# Shaping a nanobody against a bacterial deaminase-reductase domain protein

A methionine in a target loop was the landmark of this site, forming a hydrophobic patch with a nearby isoleucine, leucine and proline. Beside it lay a lysine-bearing helix and a polar loop with two asparagines. The target was a bifunctional deaminase-reductase C-terminal domain-containing protein from bacterial candidate phyla, and the binder was a nanobody of 115 residues.

Target sequence: MKTRIVMVMSADGVIAKSSNHNPTEWTSKEDQELYKKITKEAGVMIFGQSTYDAIGMPLPGRLNIVLTRENRQDIPGTLEHKQGDLKLILEDLAKRGFKLVIIGGGTIVNSRFLEAGLVDELQLTIEPKLFGAGLRLFDQIDVNIDLELIEVVKLNDNTLNLIYKIKKTSNL

Starting nanobody: EVQLVESGGGLVQAGESLRLSCAASGSIFSISIAGWYRQPPGKQREGVAAILSEDWILYAESVKGRFAISKANAKNTVYLQMNSLRPEDTAVYYCKVLTRSGVYWGQGTQVTVSS

Folding the sequences together gives this model.
């Protein structure tokens, strides 16, 4: 089973101007359609609580896993609320037959998975925007990790999608 | 700062239609994500419909094809058209909106569908 972070960002590496900044306001249709396709094909996504609360409903056609300390009601096969050890969560998903798990952010969840050495791939859409300040792909982690470029696709005249393999996760 | 006022609930017979409205006031930001949620008697609150963008609308399976969510940004108002109502649709209906200032919930409006 592989774990992939899938995120869209500005050319200067900003994923949102604030926690309330809906990506669909500034991201391309091609990115949004790719996101829907990839996450449906994987069949499972993991979100942070703030990201899920902004959406407010499980995305159809896939298992939605929300990382939260709150006791919330699950919907079998559709929506699950998890906390604790990320490695155990991924081991459970592997036993359930998933081949690819999408990490859909936000910044804190991405950082937790990367720091734990639990990310195999990074798929980034680069939109033709500069925001300067805002939320980054990762926050407050001190890493130096080499990447291997697997694929580059132009989604439209001004938007790129990049797939990287994470080469080294032994240092914390 | 932001207040949501729901309207359009009430008592109807099975097979009839209702249109819920949710007007946002006190916000200088437009509605970005909008949704409707319901709490049936003795049950947990559940998602009914959400607009993530003009081209990305979500529906609960139980309402798909019967309900339609929409928004009018010029009026800062969210709508839920509920057609072919069933007794199982009986619930308190809540609107939720995301703006750049935060997430806001309405107080709820009762919908009761009699057989």
């Amino acid at each position: 089973m592989k774990t992939r972070i899938v995120m869209v960002m500005s050319a200067d590496g900003v994923i949102a101007k604030s926690s309330n900044h809906n990506p669909t306001e500034w991201t391309s249709k091609e990115d949004q359609e790719l996101y829907k396709k990839i996450t449906k094909e994987a069949g499972v996504m993991i979100f942070g609580q703030s990201t899920y609360d902004a959406i407010g409903m499980p995305l159809p056609g896939r298992l939605n896993i929300v990382l939260t300390r709150e006791n919330r009601q699950d919907i079998p096969g559709t929506l699950e609320h998890k906390q604790g050890d990320l490695k155990l969560i991924l081991e459970d998903l592997a036993k359930r037959g998933f081949k690819l798990v999408i990490i859909g952010g936000g910044t804190i969840v991405n950082s937790r998975f990367l720091e734990a050495g639990l990310v195999d791939e990074l798929q980034l859409t680069i939109e033709p925007k500069l925001f300067g300040a805002g939320l980054r792909l990762f926050d407050q982690i001190d890493v130096n990790i080499d990447l291997e470029l697997i694929e580059v696709v132009k989604l439209n005249d001004n938007t790129l999608n990049l797939i990287y393999k994470i080469k080294k996760t032994s240092n914390l | 700062e932001v207040q949501l006022v729901e309207s359009g609930g009430g008592l109807v017979q099975a097979g009839e239609s209702l249109r819920l409205s949710c007007a946002a006031s006190g916000s200088i930001f437009s509605i970005s994500i909008a949704g409707w949620y319901r709490q049936p008697p003795g049950k947990q609150r559940e998602g009914v419909a959400a607009i993530l963008s003009e081209d990305w609308i979500l529906y609960a399976e139980s309402v798909k094809g019967r309900f339609a969510i929409s928004k009018a940004n010029a009026k800062n108002t969210v709508y839920l058209q509920m057609n072919s109502l069933r007794p199982e649709d009986t619930a308190v209906y809540y609107c939720k909106v995301l703006t750049r200032s935060g997430v806001y919930w309405g107080q709820g409006t009762q919908v009761t569908v009699s057989s």

Every structure here, and every gain, loss or tie in binding, was computed rather than measured. Residues were numbered sequentially along each chain, without an antibody numbering scheme.

In the starting model, the nanobody's CDR2 residues Ala50, Leu52, Trp56 and Leu58 covered the hydrophobic patch, while CDR1 and CDR3 met the polar loop at target Asn22 and Asn20. Each trial mutated the best design so far, called the parent.

## Trial 1: Ser101→Tyr

The predicted affinity for Ser101→Tyr was essentially unaltered. This CDR3 serine only grazed target Asn20, and the much larger tyrosine did no more. The parent was kept.

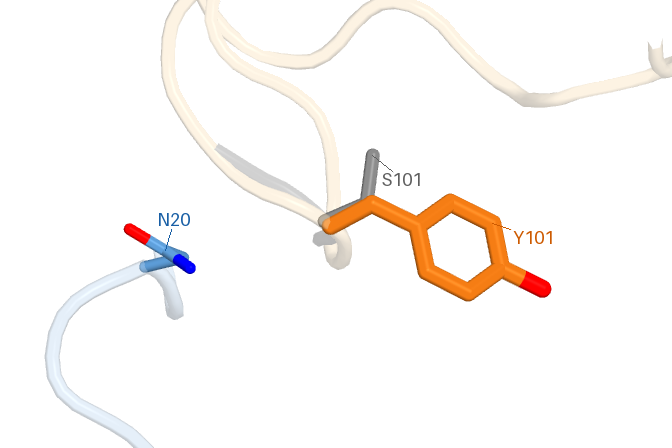
Ser101→Tyr near target Asn20, with the old side chain in gray, the new one in orange and the target in blue. In every panel, a dashed line is a polar contact in that particular model; the discussion ignores those that don't recur across predictions.

## Trial 2: Thr99→Asn

I'd call Thr99→Asn neutral for predicted binding. Either polar side chain sat at the fringe of the interface, brushing target Asn20 from CDR3. The binder's framework Tyr37 lost its hydrogen bond to the target Gly56 backbone at no evident cost, and the parent stayed.

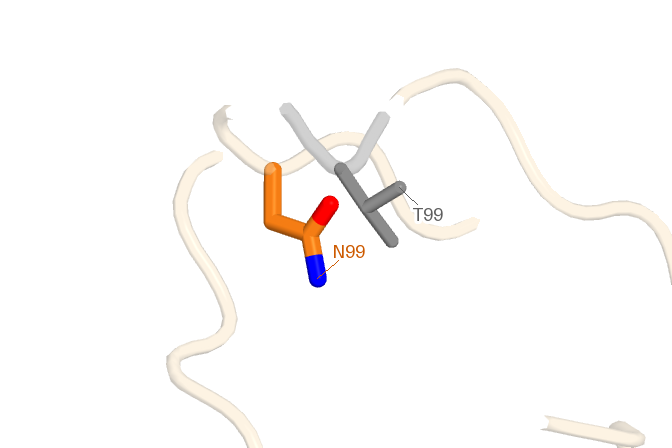
Thr99→Asn, with no target residue near enough to be drawn.

## Trial 3: Leu58→Tyr/Leu98→Tyr

The Leu58→Tyr/Leu98→Tyr variant lost a great deal of predicted affinity and was discarded. In the parent, Leu58 rested on target Met57, Leu59 and Pro60, and CDR3's Leu98 on target Asn20. The variant could not be placed reliably on the target, so contacts could not show which tyrosine was responsible.

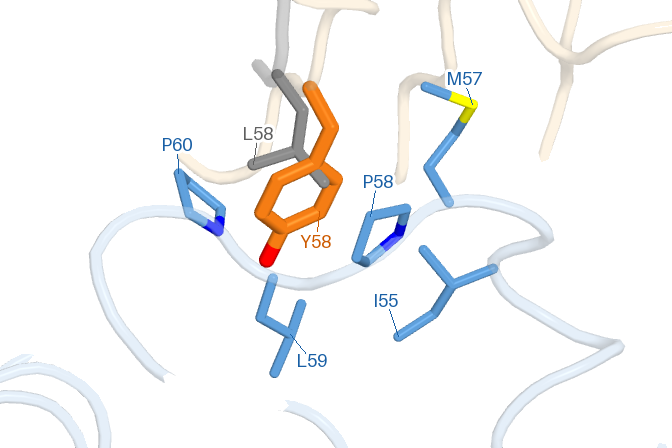
Leu58→Tyr beside target Ile55, Met57, Pro58, Leu59 and Pro60.

## Trial 4: Trp56→Glu

Benchmarked against the parent, Trp56→Glu ranked far lower for predicted binding and was dropped. The tryptophan had lain against target Thr24, Tyr35, Lys36 and Leu59. No dependable arrangement emerged with glutamate, probably because a small, charged group could not replace the ring's broad nonpolar surface.

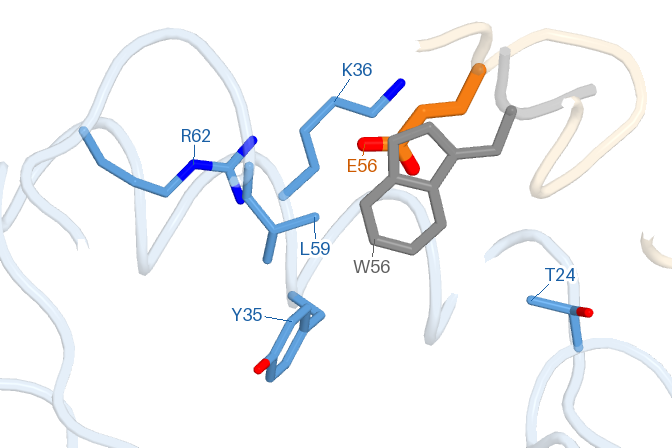
Trp56→Glu among target Thr24, Tyr35, Lys36, Leu59 and Arg62.

## Trial 5: Leu52→Glu

Leu52→Glu greatly weakened modelled binding, so leucine stayed. Its side chain had touched target Ile55 while its backbone hydrogen-bonded to target Asn22 and Thr24. The variant's position on the target was uncertain, but burying a carboxylate beside an isoleucine was a plausible cause.

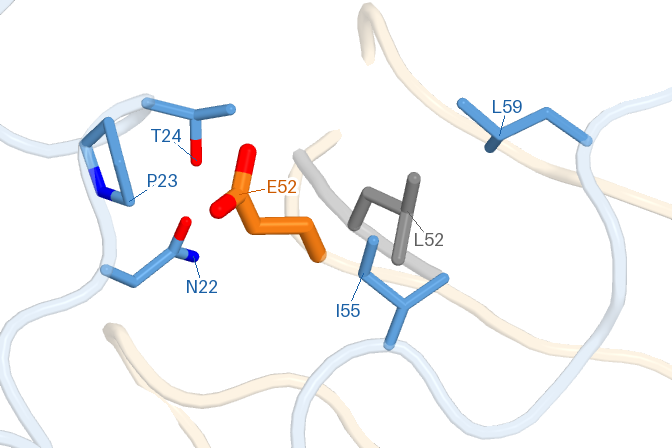
Leu52→Glu laid onto the parent's pose, near target Asn22, Thr24, Ile55 and Leu59.

## Trial 6: Leu98→Ile

For Leu98→Ile, the computed binding verdict was neutral. The side chain exchanged contact with target Asn20 for target Ala54. Among other shifts, binder Ser53 gained a hydrogen bond to target Gln32, and binder Leu52 lost its bond to target Asn22. The changes apparently balanced, and the parent was retained.

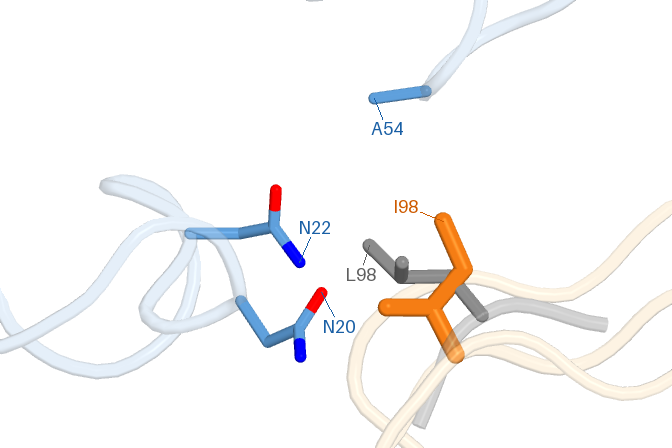
Leu98→Ile with target Asn20, Asn22 and Ala54.

## Trial 7: Leu52→Arg

Predicted affinity for Leu52→Arg was severely compromised, and the mutation was rejected. Where leucine had met target Ile55, arginine gave no trustworthy model of the complex. Both charges had now failed, suggesting that this spot needed a nonpolar side chain of moderate size.

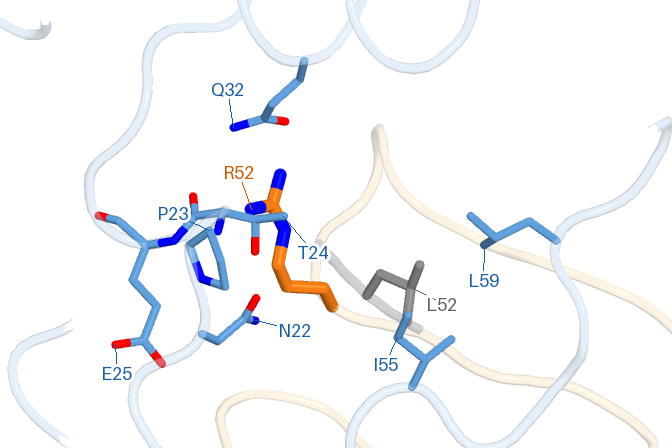
Leu52→Arg laid onto the parent's pose, near target Asn22, Thr24, Glu25, Gln32 and Ile55.

## Trial 8: Leu58→Phe

I'd call Leu58→Phe a loser for predicted binding. Phenylalanine kept leucine's contacts with target Met57, Leu59 and Pro60 and added Ile55. However, binder Trp56 left target Leu59 and engaged Gln32, while binder Ser53 lost target Thr24. The ring may have disturbed its neighbors' fit, and leucine remained.

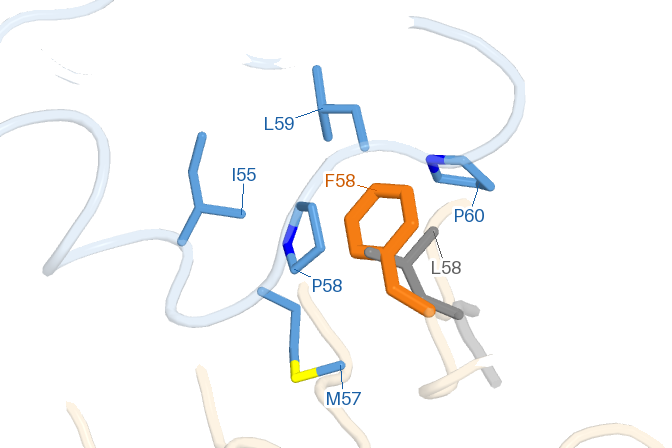
Leu58→Phe against target Ile55, Met57, Pro58, Leu59 and Pro60.

## Trial 9: Leu58→Trp

The Leu58→Trp variant suffered a large loss of predicted affinity and was set aside. Tryptophan still touched target Met57 and Pro60 but traded Leu59 for Pro58, and binder Ser53 again lost target Thr24. Despite new hydrogen bonds elsewhere, this patch seemed to suit leucine better than a bulky, rigid ring.

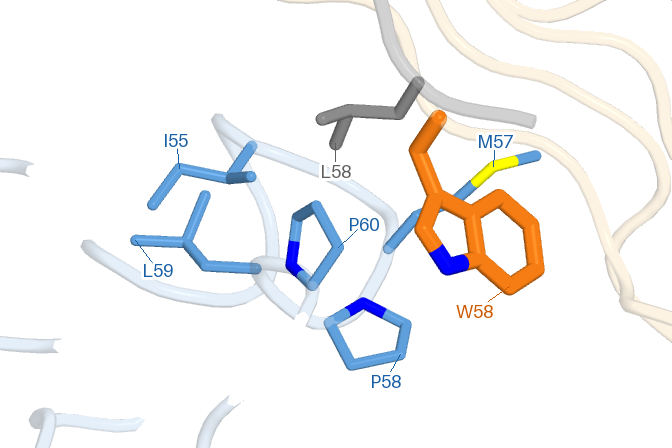
Leu58→Trp against target Ile55, Met57, Pro58, Leu59 and Pro60.

## Trial 10: Asp55→Trp

Compared with the parent, Asp55→Trp ranked higher for predicted binding. This CDR2 aspartate had formed a salt bridge with target Lys29. Tryptophan instead lay against Lys29 and Gln32 of the target helix, its backbone hydrogen-bonding to Lys36, and several hydrogen bonds rearranged elsewhere.

Exposed salt bridges are often worth little because water competes for both charges, so covering the methylene groups of lysine and glutamine may have paid more. This variant became the parent.

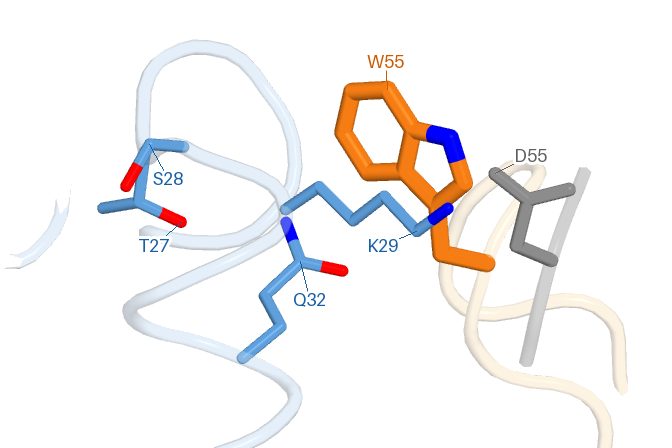
Asp55→Trp beside target Thr27, Ser28, Lys29 and Gln32.

## Trial 11: Leu98→Phe

Leu98→Phe left modelled binding about the same and was not adopted. In the new parent, Leu98 touched target Asn22, and phenylalanine reached Asn20 and Ala54 as well. Extra nonpolar contact apparently brought little in these largely polar surroundings.

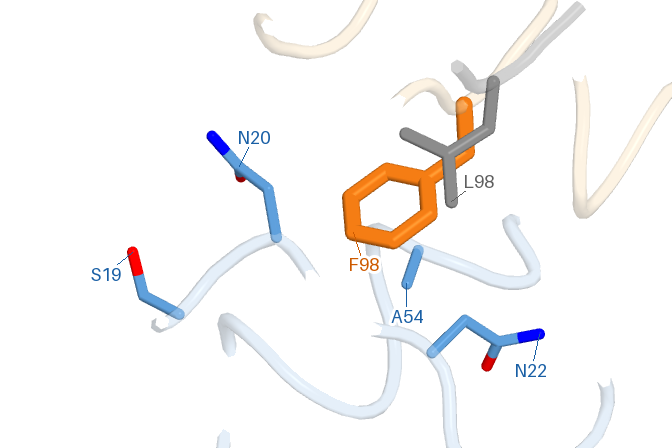
Leu98→Phe with target Ser19, Asn20, Asn22 and Ala54.

## Trial 12: Ala50→Leu/Thr99→Lys

For Ala50→Leu/Thr99→Lys, the computed binding verdict was unfavorable. Ala50 only skimmed target Met57 in this parent, whereas leucine pressed on both Met57 and Ile55. Lysine, like threonine, hardly reached target Asn20.

Binder Leu52 lost its contact with target Ile55, and binder Arg100 lost its backbone hydrogen bond to target Asn20. Crowding by leucine or a CDR3 shift caused by lysine could have been responsible, and neither mutation was kept.

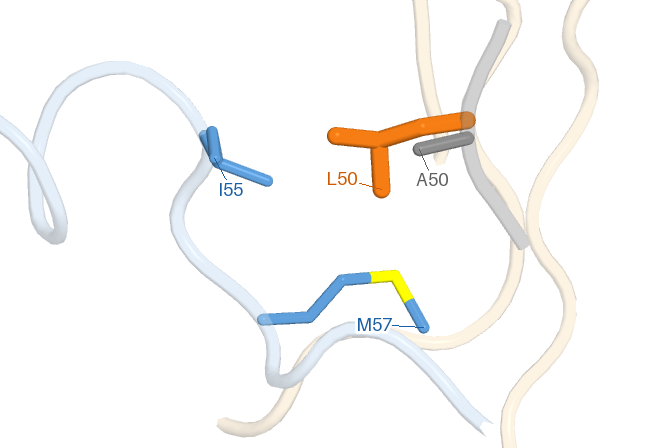
Ala50→Leu next to target Ile55 and Met57.

## Trial 13: Ala50→Val

The predicted affinity for Ala50→Val improved. Valine turned alanine's glancing touch on target Met57 into close packing, without taking target Ile55 from binder Leu52. Hydrogen bonds shifted elsewhere too, but the simplest reading was that two extra methyl groups filled a small gap. Val50 joined Trp55 in the parent.

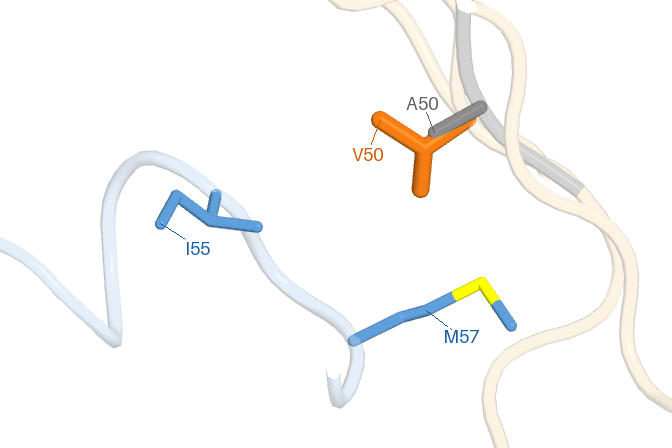
Ala50→Val next to target Ile55 and Met57.

## Trial 14: Trp56→Glu/Thr99→Asn

I'd call Trp56→Glu/Thr99→Asn a setback for predicted binding, and the parent stood. Glutamate formed a salt bridge with target Lys36 but gave up tryptophan's packing against Tyr35, Lys36 and Leu59. Binder Leu58 also lost target Leu59, while position 99 stayed marginal. Trials 2 and 4, though run on an earlier parent, pointed to glutamate as the likely cause.

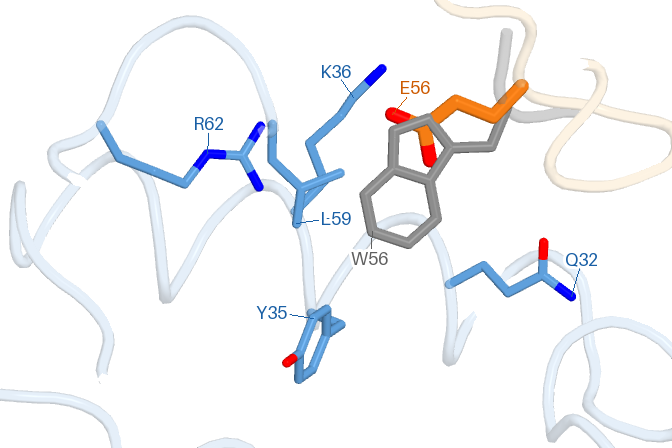
Trp56→Glu among target Gln32, Tyr35, Lys36, Leu59 and Arg62.

## Trial 15: Leu98→Asn/Val103→Ile

The Leu98→Asn/Val103→Ile variant gained predicted affinity. Leucine had leaned on target Ala54, whereas asparagine hydrogen-bonded to that residue's backbone. Also in CDR3, Val103 had made no consistent contact, and isoleucine just reached target Asp53 and Ala54. The hydrogen bond offered a plausible explanation, but neither mutation was tested alone. Both were carried forward.

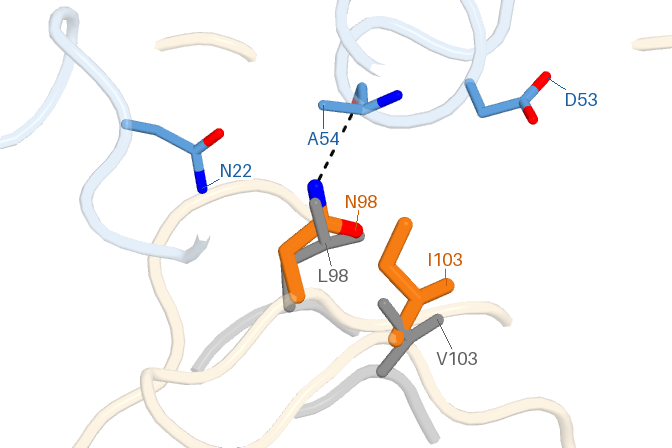
Leu98→Asn/Val103→Ile near target Asn22, Asp53 and Ala54.

## The design with Ala50→Val/Asp55→Trp/Leu98→Asn/Val103→Ile

The best design carried these four mutations. It ranked far above the starting nanobody for predicted binding, and its interface was modelled with confidence.

Final nanobody: EVQLVESGGGLVQAGESLRLSCAASGSIFSISIAGWYRQPPGKQREGVAVILSEWWILYAESVKGRFAISKANAKNTVYLQMNSLRPEDTAVYYCKVNTRSGIYWGQGTQVTVSS

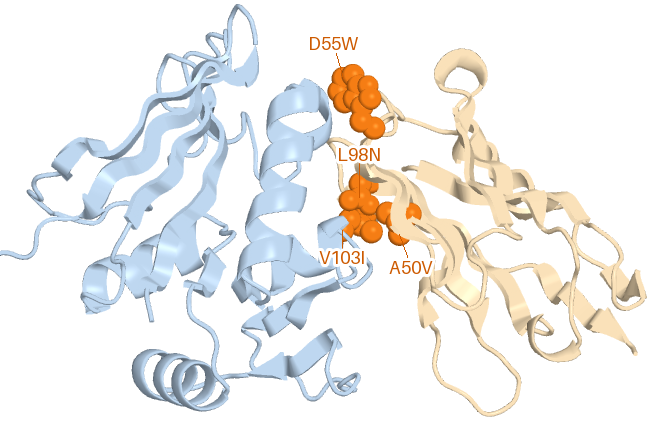
The final complex, with the target in pale blue, the binder in pale orange and the mutated side chains as orange spheres.

## What this target wanted from a binder

The predictions favored a closely fitted hydrophobic CDR2. Aliphatic side chains suited the target's patch, with binder Val50 on Met57, binder Leu52 on Ile55, and binder Leu58 on Met57 and Leu59. Broad rings suited the target's helix, with binder Trp55 on Lys29 and binder Trp56 across Gln32, Tyr35 and Lys36.

Around that core, the favored design made polar contacts. Its Tyr37, Lys96 and Asn98 hydrogen-bonded to the target backbone at Gly56, Asp53 and Ala54, respectively, although Asn98 was only assessed alongside Ile103. Its Ser32 and Arg100 held the polar loop and target Glu25.

The predictions argued against a charge at binder position 52, an aromatic ring at 58, and an acid in place of either tryptophan, even one that made a salt bridge. Leucine at 50 remained suspect, while single mutations at 99 and 101, or hydrophobic swaps at 98, offered little.